Designing a minibinder against the GldM N-terminal domain

The binder covers a mostly helical surface of the gliding motility-associated GldM N-terminal domain-containing protein from Urechidicola croceus. One part of this surface is rich in tyrosine and phenylalanine, while another mixes charged, polar and aliphatic side chains.

Target sequence: MIFMILIYSCNKKIEVYKSQINSEISNITTVEDQKETLQKVYDNSQQIVDEITNLEKNILINRKAIYAMRAKKDSLAISNMYRVEKYLEKFPYPTSDNFNEEETLSIYYAIINDFRKSERIKYFETLNDAYKNGSITKYNYYNYLDGIHYLVLGSFYKYDKNNSIEKMIENMYPIVAKAIDTSN

Starting binder, 66 residues: MSRKEISNELLRELSIEAIKNIRKKGKNDPFDFFMELFRLIFLRRLSIIISDKKLEQMYKEVKKKI

Here is the predicted structure of the unmutated complex.
């Protein structure tokens, strides 16, 4: 009974935020509207980090609170990724032509804050393109690939530091791509 | 602005941990530091915005402290 009530209440919250985001995205008509949406994506990615940091300094006393804050961060990441999904259905990944650094990185940070393997993988080609056109840096893209490597293969990529980071990306990309194809 | 100040403090703490971790493995170069820092951010499920310039600055700053 109580468990079923909690599931029902959770589903209602999911429906509400999706309806709100659908309306927000449908109302985007100008570059300035795009900028506002991208800034919201960026700000949501940062919202909980600082509270978690203060709690982690007192791990023994705050362990339960840390897990609750991490759960809240994950819930925010899920709604933030829905916003990204609907934005990208309507608009291309933001480039520096019309967008500042926070706006161009907003979508990247939303994606790397989503630890659901399937959702991170969904944007594999999107972030490859963003890297190739300079919208995200080589360190950004390396971090994305390495995260997928961990989530899909169970360990971080074993790099050879004699290689440049570009070469490491070149070497890691086919490994991650194959792992993604196999996991589907 | 206040969010950026708090993020910088978190980044500094993680950078100190990264330096300590690589030194335990006998490593002391900037690249091993960057990779360890990214790993700590990932394992702690954090969302931190780090420019390449900020990465270099943090390595230099923290290396001097320990």
């Amino acid at each position: 009974m109580i468990f079923m009530i909690l599931i029902y209440s959770c589903n209602k919250k999911i429906e509400v935020y999706k309806s709100q985001i659908n309306s927000e995205i449908s109302n985007i008509t100008t570059v300035e509207d795009q900028k506002e949406t991208l800034q919201k994506v960026y700000d949501n990615s940062q919202q909980i980090v600082d509270e978690i940091t203060n709690l982690e300094k007192n791990i023994l006393i705050n362990r339960k609170a840390i897990y609750a804050m991490r759960a809240k961060k994950d819930s925010l990441a899920i709604s933030n990724m829905y916003r990204v999904e609907k934005y990208l259905e309507k608009f291309p990944y933001p480039t520096s032509d019309n967008f500042n650094e926070e706006e161009t990185l907003s979508i990247y940070y939303a994606i790397i804050n989503d630890f659901r393997k399937s959702e991170r993988i969904k944007y594999f080609e999107t972030l490859n393109d963003a890297y190739k056109n300079g919208s995200i840096t080589k360190y950004n893209y390396y971090n994305y690939l390495d995260g997928i490597h961990y989530l899909v293969l169970g360990s971080f990529y074993k790099y050879d530091k004699n290689n440049s980071i570009e070469k490491m990306i070149e070497n890691m990309y086919p490994i991650v791509a194959k792992a993604i194809d196999t996991s589907n | 602005m206040s969010r950026k100040e708090i993020s910088n403090e978190l980044l500094r703490e993680l950078s100190i941990e990264a330096i300590k971790n690589i030194r335990k493995k006998g490593k002391n170069d900037p690249f091993d530091f960057f990779m360890e820092l990214f790993r700590l951010i990932f394992l702690r499920r954090l969302s931190i915005i780090i420019s390449d310039k900020k990465l270099e600055q943090m390595y230099k700053e923290v290396k001097k402290k320990i």

All structures and effects described here are computed, coming from predicted complexes assessed at the interface rather than from measurements. Each step makes substitutions in the binder and is compared with the parent, the best design up to that point.

Q: Binder Arg39, in helix 2, lies against target Phe156. What does R39N do in step 1?

A: The variant is predicted to bind far worse, and the parent stays. No reliable pose emerges, but asparagine may be too short to replace arginine here, and it lacks the charge.

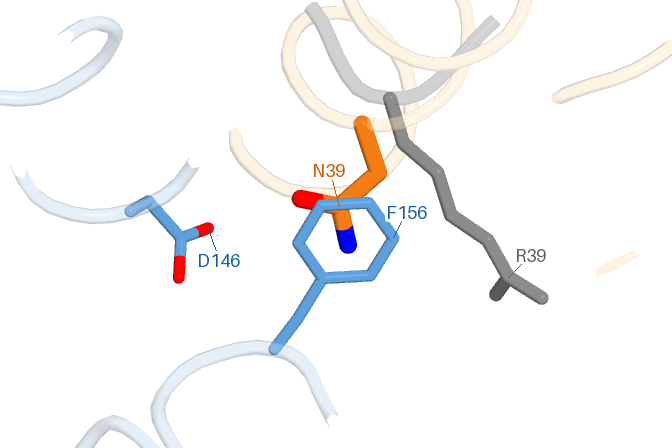
R39N near target Asp146 and Phe156, with the old side chain gray, the new one orange and target residues blue. In every panel, a dashed line is a polar contact in that particular model; the discussion ignores those that don't recur across predictions.

Q: Binder Phe42, also in helix 2, nestles among target Phe115, Arg120, Gly147, Tyr150, Leu151 and Phe156. How does F42M fare in step 2?

A: It scores far below the parent and is dropped. The complex cannot be modelled with confidence. Methionine is hydrophobic too, so this pocket probably needs the bulk and flat shape of a ring.

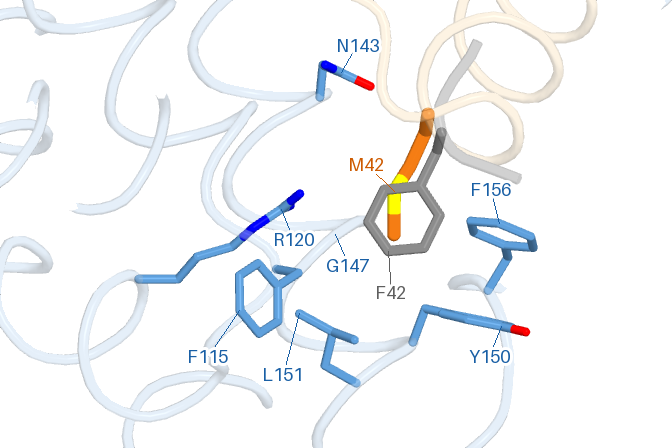
F42M among target Phe115, Arg120, Tyr150, Leu151 and Phe156.

Q: Step 3 combines R3M, L10Y and R45I. Binder Arg3, in the opening loop, pairs with target Asp43, and Leu10, in helix 1, touches target Thr53. Loop residue Arg45 has a backbone hydrogen bond with target Lys73, a salt bridge with Asp74 and contact with Phe115. What happens?

A: Predicted binding is much weaker, so the parent stands. The binder's placement becomes uncertain. Removing charged partners for the target's aspartates could matter, but the blame cannot be divided.

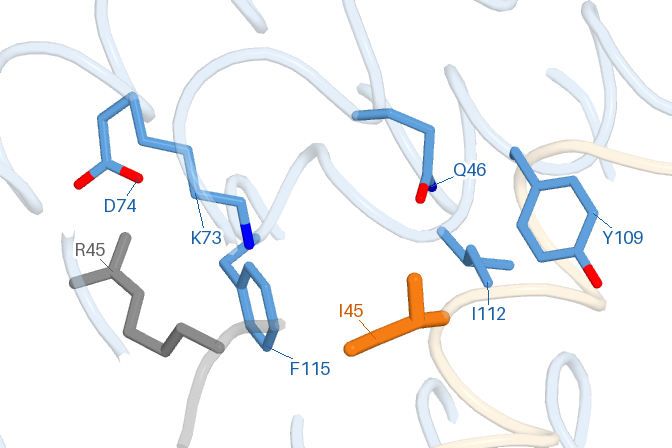
R45I, overlaid on the parent's pose, near target Lys73, Asp74 and Phe115.

Q: Step 4 makes M35E, R44V and I49V. In binder helix 2, Met35 rests on target Tyr142 and Tyr159, while Arg44 has no consistent partner. Loop residue Ile49 touches target Tyr42, Gln46 and Tyr109. What is the result?

A: The set is computed to be highly unfavorable and is discarded. It yields no dependable pose. A carboxylate against tyrosine rings is one plausible cost, though no substitution is isolated.

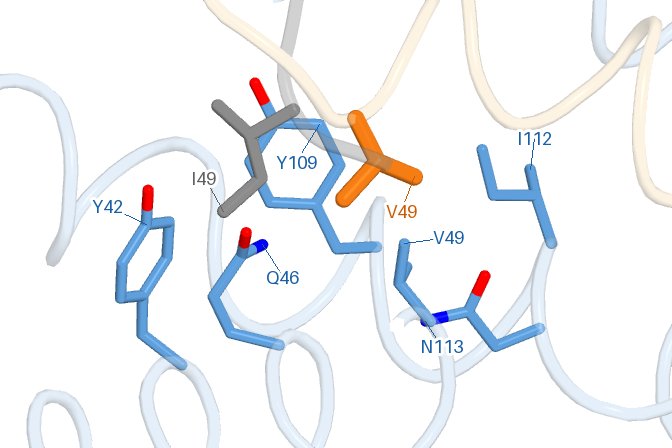
I49V beside target Tyr42, Gln46 and Tyr109.

Q: Step 5 makes I49A alone, at that same contact with target Tyr42, Gln46 and Tyr109. How does it compare?

A: It is predicted to bind far better and becomes the parent. Ala49 still touches both tyrosines and adds a backbone hydrogen bond with target Gln46. Binder Ser47 now hydrogen bonds to the backbone of target Tyr109, Leu46 reaches target Val49, and Met35 reaches target Tyr139, although Glu13 loses its salt bridge with target Lys57. The smaller side chain probably lets the loop settle closer.

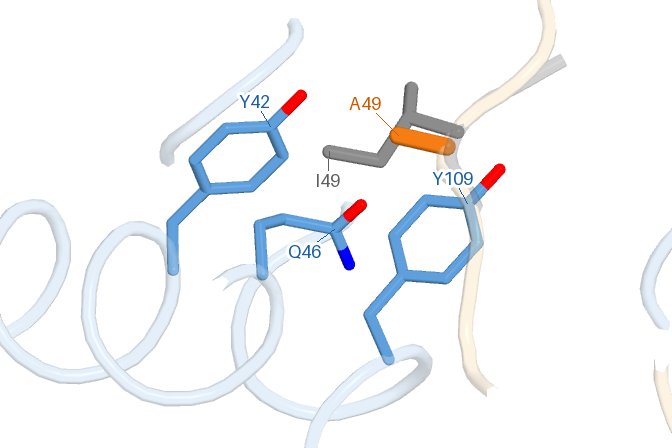
I49A beside target Tyr42, Gln46 and Tyr109.

Q: Binder Arg45 now contacts target Phe115 and has a backbone hydrogen bond with Lys73. What does R45I do by itself in step 6?

A: It is predicted to diminish binding sharply and is not kept. With no trustworthy pose, the cause is unclear, but a short, branched, uncharged side chain may suit this loop poorly. The same substitution could account for step 3.

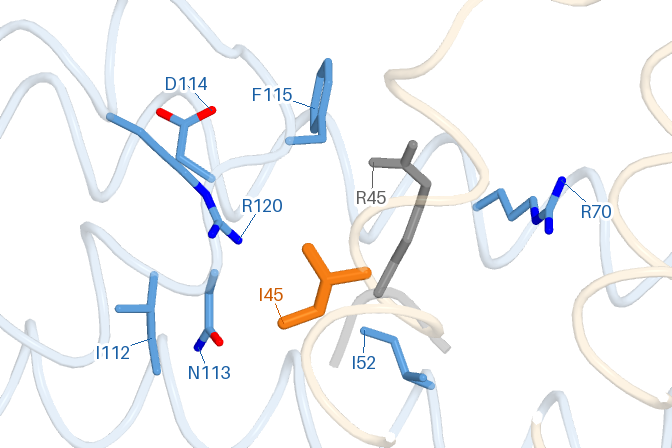
R45I near target Arg70, Asp114 and Phe115.

Q: Step 7 combines F31E, L46K and I50V. Binder Phe31, in helix 2, touches target Tyr139, Tyr159, Ile165 and Met168. In the loop, Leu46 meets target Val49, and Ile50 has a backbone hydrogen bond with target Tyr109. What follows?

A: The variant scores far below the parent, which remains. No convincing complex is predicted. Placing charges at hydrophobic contacts is a likely cost, but the individual effects are unknown.

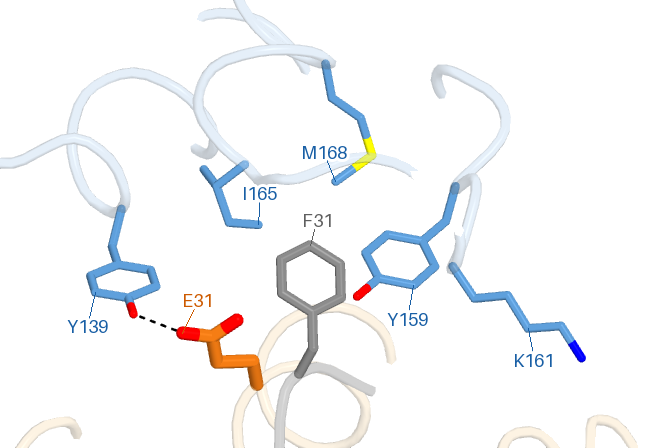
F31E near target Tyr139, Tyr159, Ile165 and Met168.

Q: In the current parent, binder Arg39 pairs with target Asp146, lies on Phe156 and Tyr159, and hydrogen bonds to the backbone of Tyr157. What does R39M do in step 8?

A: Predicted binding is far weaker, and arginine stays. Met39 retains only Phe156, and binder Asp32 stops packing against target Lys161. Together with R39N, this suggests the site needs both reach and a charged, hydrogen-bonding tip.

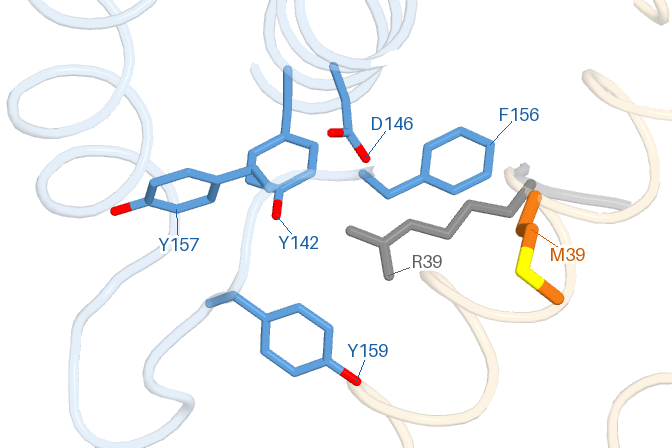
R39M near target Asp146, Phe156, Tyr157 and Tyr159.

Q: Binder Asp52, in helix 3, touches target Thr137 and Tyr139. How does D52E fare in step 9?

A: It is computed to be favorable and is carried forward. Glu52 touches only Tyr139, while binder Ser47 gains contact with target Ile112. Glutamate keeps the charge and generally suits helices better, but the contacts offer no clear explanation.

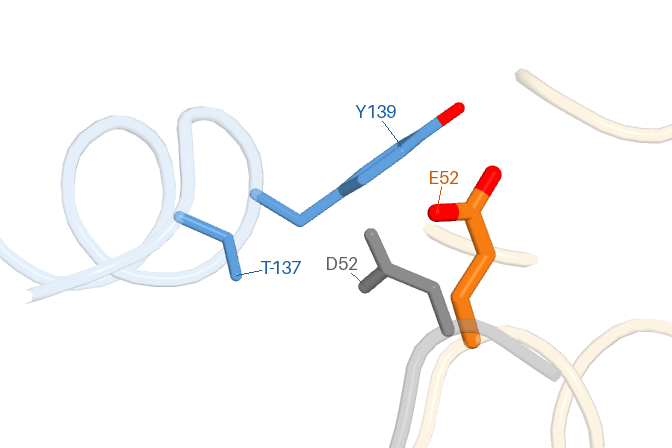
D52E beside target Thr137 and Tyr139.

Q: Step 10 makes R44G, A49V and E52D. Binder Arg44 now pairs with target Glu56 and has a backbone hydrogen bond with Arg70. Ala49 sits against target Tyr42, Gln46 and Tyr109, and Glu52 against Tyr139. What happens?

A: The variant is predicted to bind much worse and is set aside. Its pose is unresolved. Glycine cannot make the salt bridge, valine may crowd the loop, and aspartate undoes step 9, so any of them could contribute.

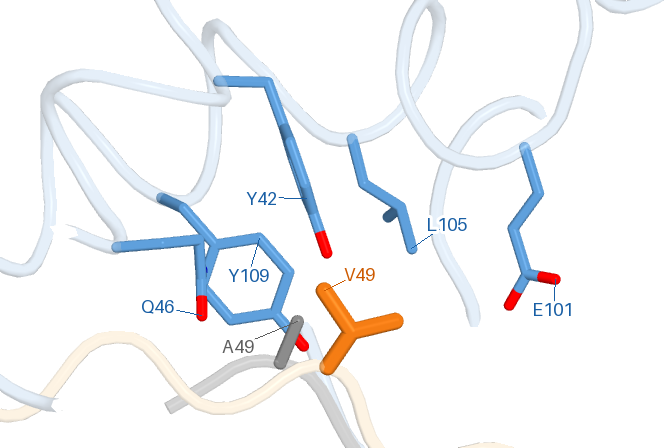
A49V near target Tyr42, Gln46 and Tyr109.

Q: Binder Ile6, in the opening loop, touches target Asp50 and Thr53. What does I6L do in step 11?

A: Predicted binding is essentially unchanged, and the parent is retained. Leu6 keeps Asp50 but not Thr53, and binder Arg3 loses its contact with Asp50. This position seems tolerant of a change in aliphatic shape.

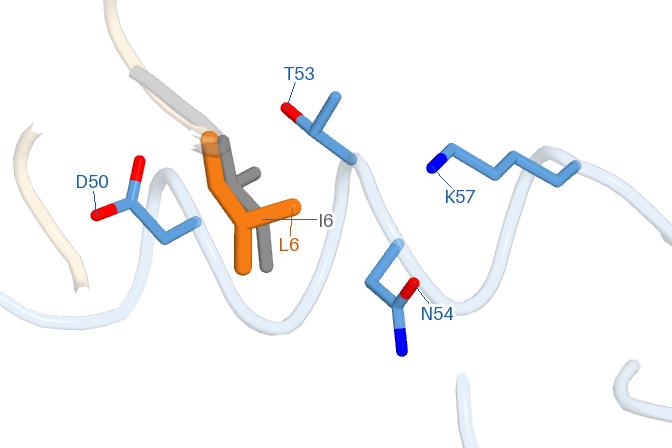
I6L near target Asp50 and Thr53.

Q: Step 12 combines R3K, R45M and A49G. Binder Arg3 touches target Asp50, Arg45 meets target Lys73 and Phe115, and Ala49 meets target Tyr42, Gln46 and Tyr109. How does the set compare?

A: It scores far below the parent and is dropped. No pose is well supported. Losing Arg45 again is a plausible cause, as is losing alanine's methyl group, but they cannot be separated.

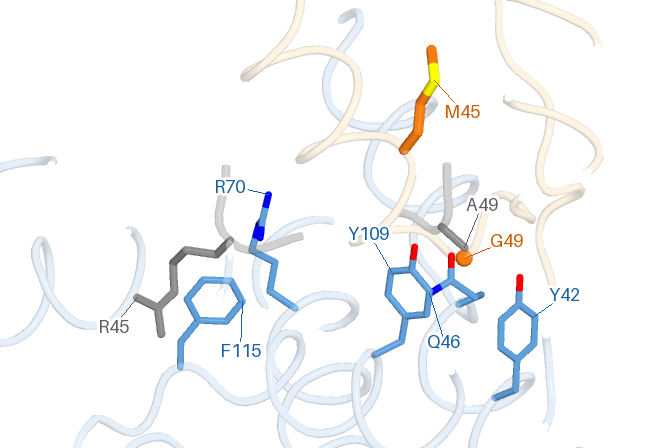
A49G and R45M, overlaid on the parent's pose, near target Tyr42, Gln46, Tyr109 and Phe115.

Q: Step 13 makes K4R, F42E and E52D. Binder Lys4, in the opening loop, grazes target Asp50. Phe42 fills the pocket around target Phe115, Tyr150 and Phe156, and Glu52 touches target Tyr139. What is the effect?

A: The combination is computed to be strongly unfavorable, leaving the parent in place. The binder has no reliable placement. Given step 2, trading the ring for a charge in that pocket is the leading suspect, though it is not tested alone.

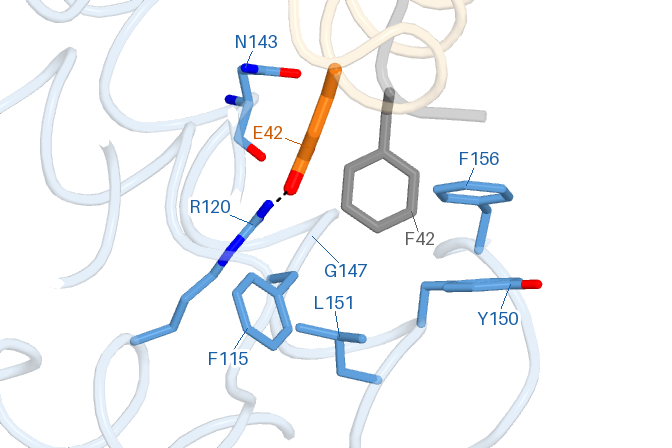
F42E among target Phe115, Arg120, Tyr150, Leu151 and Phe156.

Q: Step 14 makes I6V, L10I and F31I. Binder Ile6 touches target Asp50 and Thr53, Leu10 touches Thr53, and Phe31 touches target Tyr139, Tyr159, Ile165 and Met168. What results?

A: The set is predicted to boost binding, and the variant becomes the parent. Val6 shifts to target Val49, Ile10 covers Asp50 and Thr53, and Ile31 keeps Tyr159 and Ile165. Binder Glu13 regains target Lys57 and Ala49 packs against target Gln46. Binder Arg3 and Ser7 lose interactions with Asp50, and Met35 leaves Tyr139. These hydrophobic replacements may seat the binder better, but the credit belongs to the set.

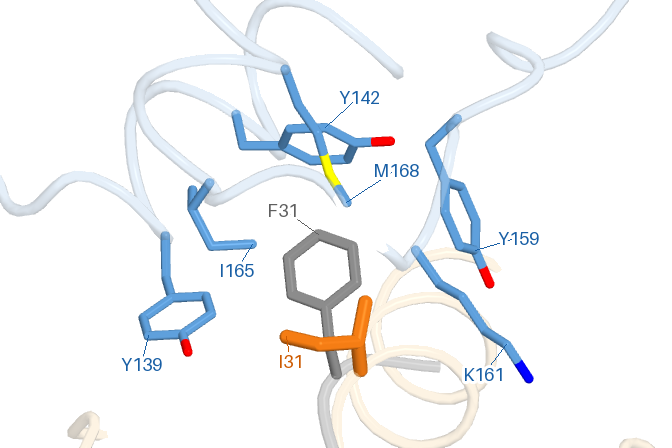
F31I near target Tyr139, Tyr159, Ile165 and Met168.

Q: Step 15 combines D32Q, L46M and A49I. Binder Asp32, in helix 2, hydrogen bonds to target Tyr159 and pairs with Lys161. Leu46 touches target Val49 and Lys73, while Ala49 meets target Tyr42, Gln46 and Tyr109. How does the variant fare?

A: It is predicted to bind far worse and is not adopted. Gln32 keeps Tyr159 but loses the salt bridge, Met46 only brushes target Val49 and Asn113, and Ile49 loses Gln46, including the backbone hydrogen bond. New salt bridges from binder Glu9 to target Lys57 and binder Arg45 to target Asp74 do not compensate. Reversing step 5 probably contributes.

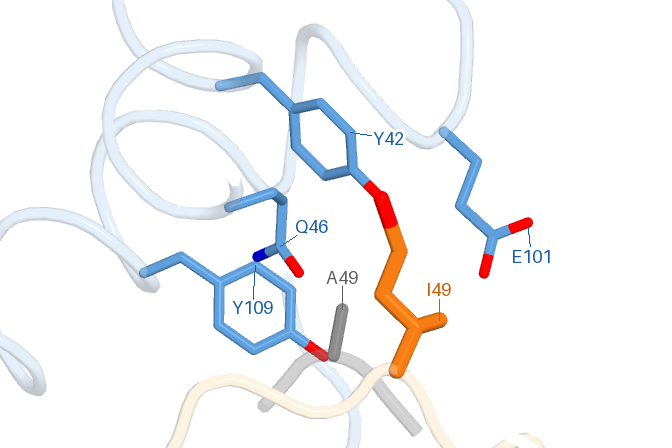
A49I near target Tyr42, Gln46 and Tyr109.

Q: Binder Arg3 now touches target Gln39 and Asp43 and pairs with Glu102. What does R3Y do in step 16?

A: It scores below the parent, so arginine stays. Tyr3 lies against target Asp43, Gln46 and Gln47 but makes no salt bridge, and binder Phe42 loses contact with target Arg120. A positive charge probably suits this acidic patch better than a ring.

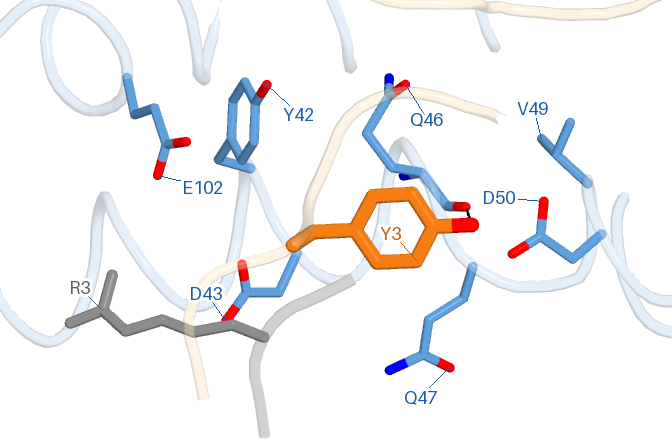
R3Y near target Asp43, Gln46, Gln47 and Glu102.

Q: Binder Glu13, in helix 1, forms a salt bridge with target Lys57. What does E13G do in step 17?

A: Predicted binding is much weaker, and the parent holds. Gly13 has no lasting contact, and binder Ser47 loses target Tyr109 and Ile112. Because step 5 scores well without this salt bridge, glycine's tendency to loosen helices may also matter.

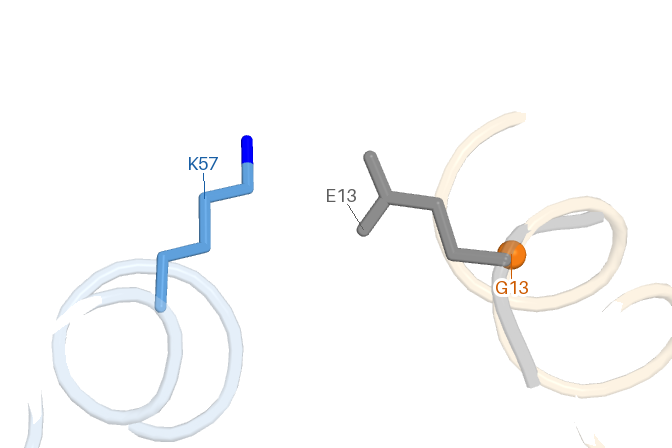
E13G beside target Lys57.

Q: Binder Ile50 meets target Tyr109 through a backbone hydrogen bond. How does I50M fare in step 18?

A: It is predicted to diminish binding and is not kept. The hydrogen bond survives, but binder Ser7 loses its bond with target Asp50, Phe42 loses target Arg120, and Val6 shifts from target Val49 to Asp50. The local contacts do not explain the result, though isoleucine may help shape the loop.

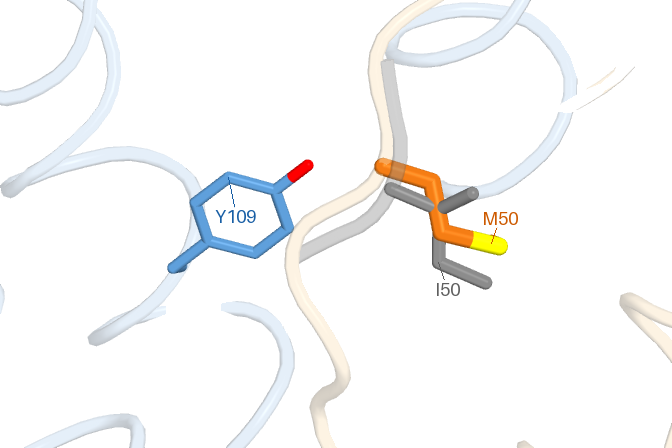
I50M beside target Tyr109.

The best design overall comes from step 14 and carries I6V, L10I, F31I, I49A and D52E. It is predicted to bind far better than the starting binder, with a confidently modelled interface.

Final sequence: MSRKEVSNEILRELSIEAIKNIRKKGKNDPIDFFMELFRLIFLRRLSIAISEKKLEQMYKEVKKKI

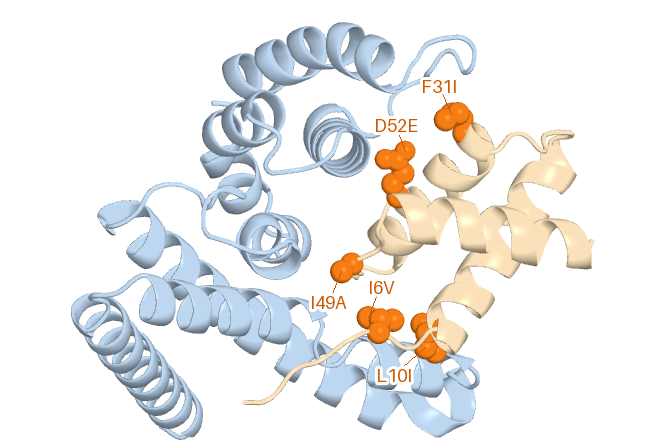
The final complex, with the target pale blue, the binder pale orange and side chains that differ from the start as orange spheres.

Against this target, the predictions favor a binder anchored by helix 2, with phenylalanine at 42 in the pocket around target Phe115, Tyr150 and Phe156, and arginine at 39 reaching target Asp146. In the following loop they favor arginine at 45, isoleucine at 50 and alanine at 49, whose small size appears to let the backbone approach target Gln46. Arg3 and Glu13 suit target Glu102 and Lys57, and glutamate scores above aspartate at binder position 52. Evidence from combined substitutions also supports hydrophobic side chains at binder positions 6, 10, 31, 35 and 46.

The predictions argue against removing the ring at binder position 42, replacing the arginines at 3, 39 or 45 with neutral residues, enlarging residue 49, or putting glycine at 13. Less certainly, they disfavor charges at the hydrophobic contacts.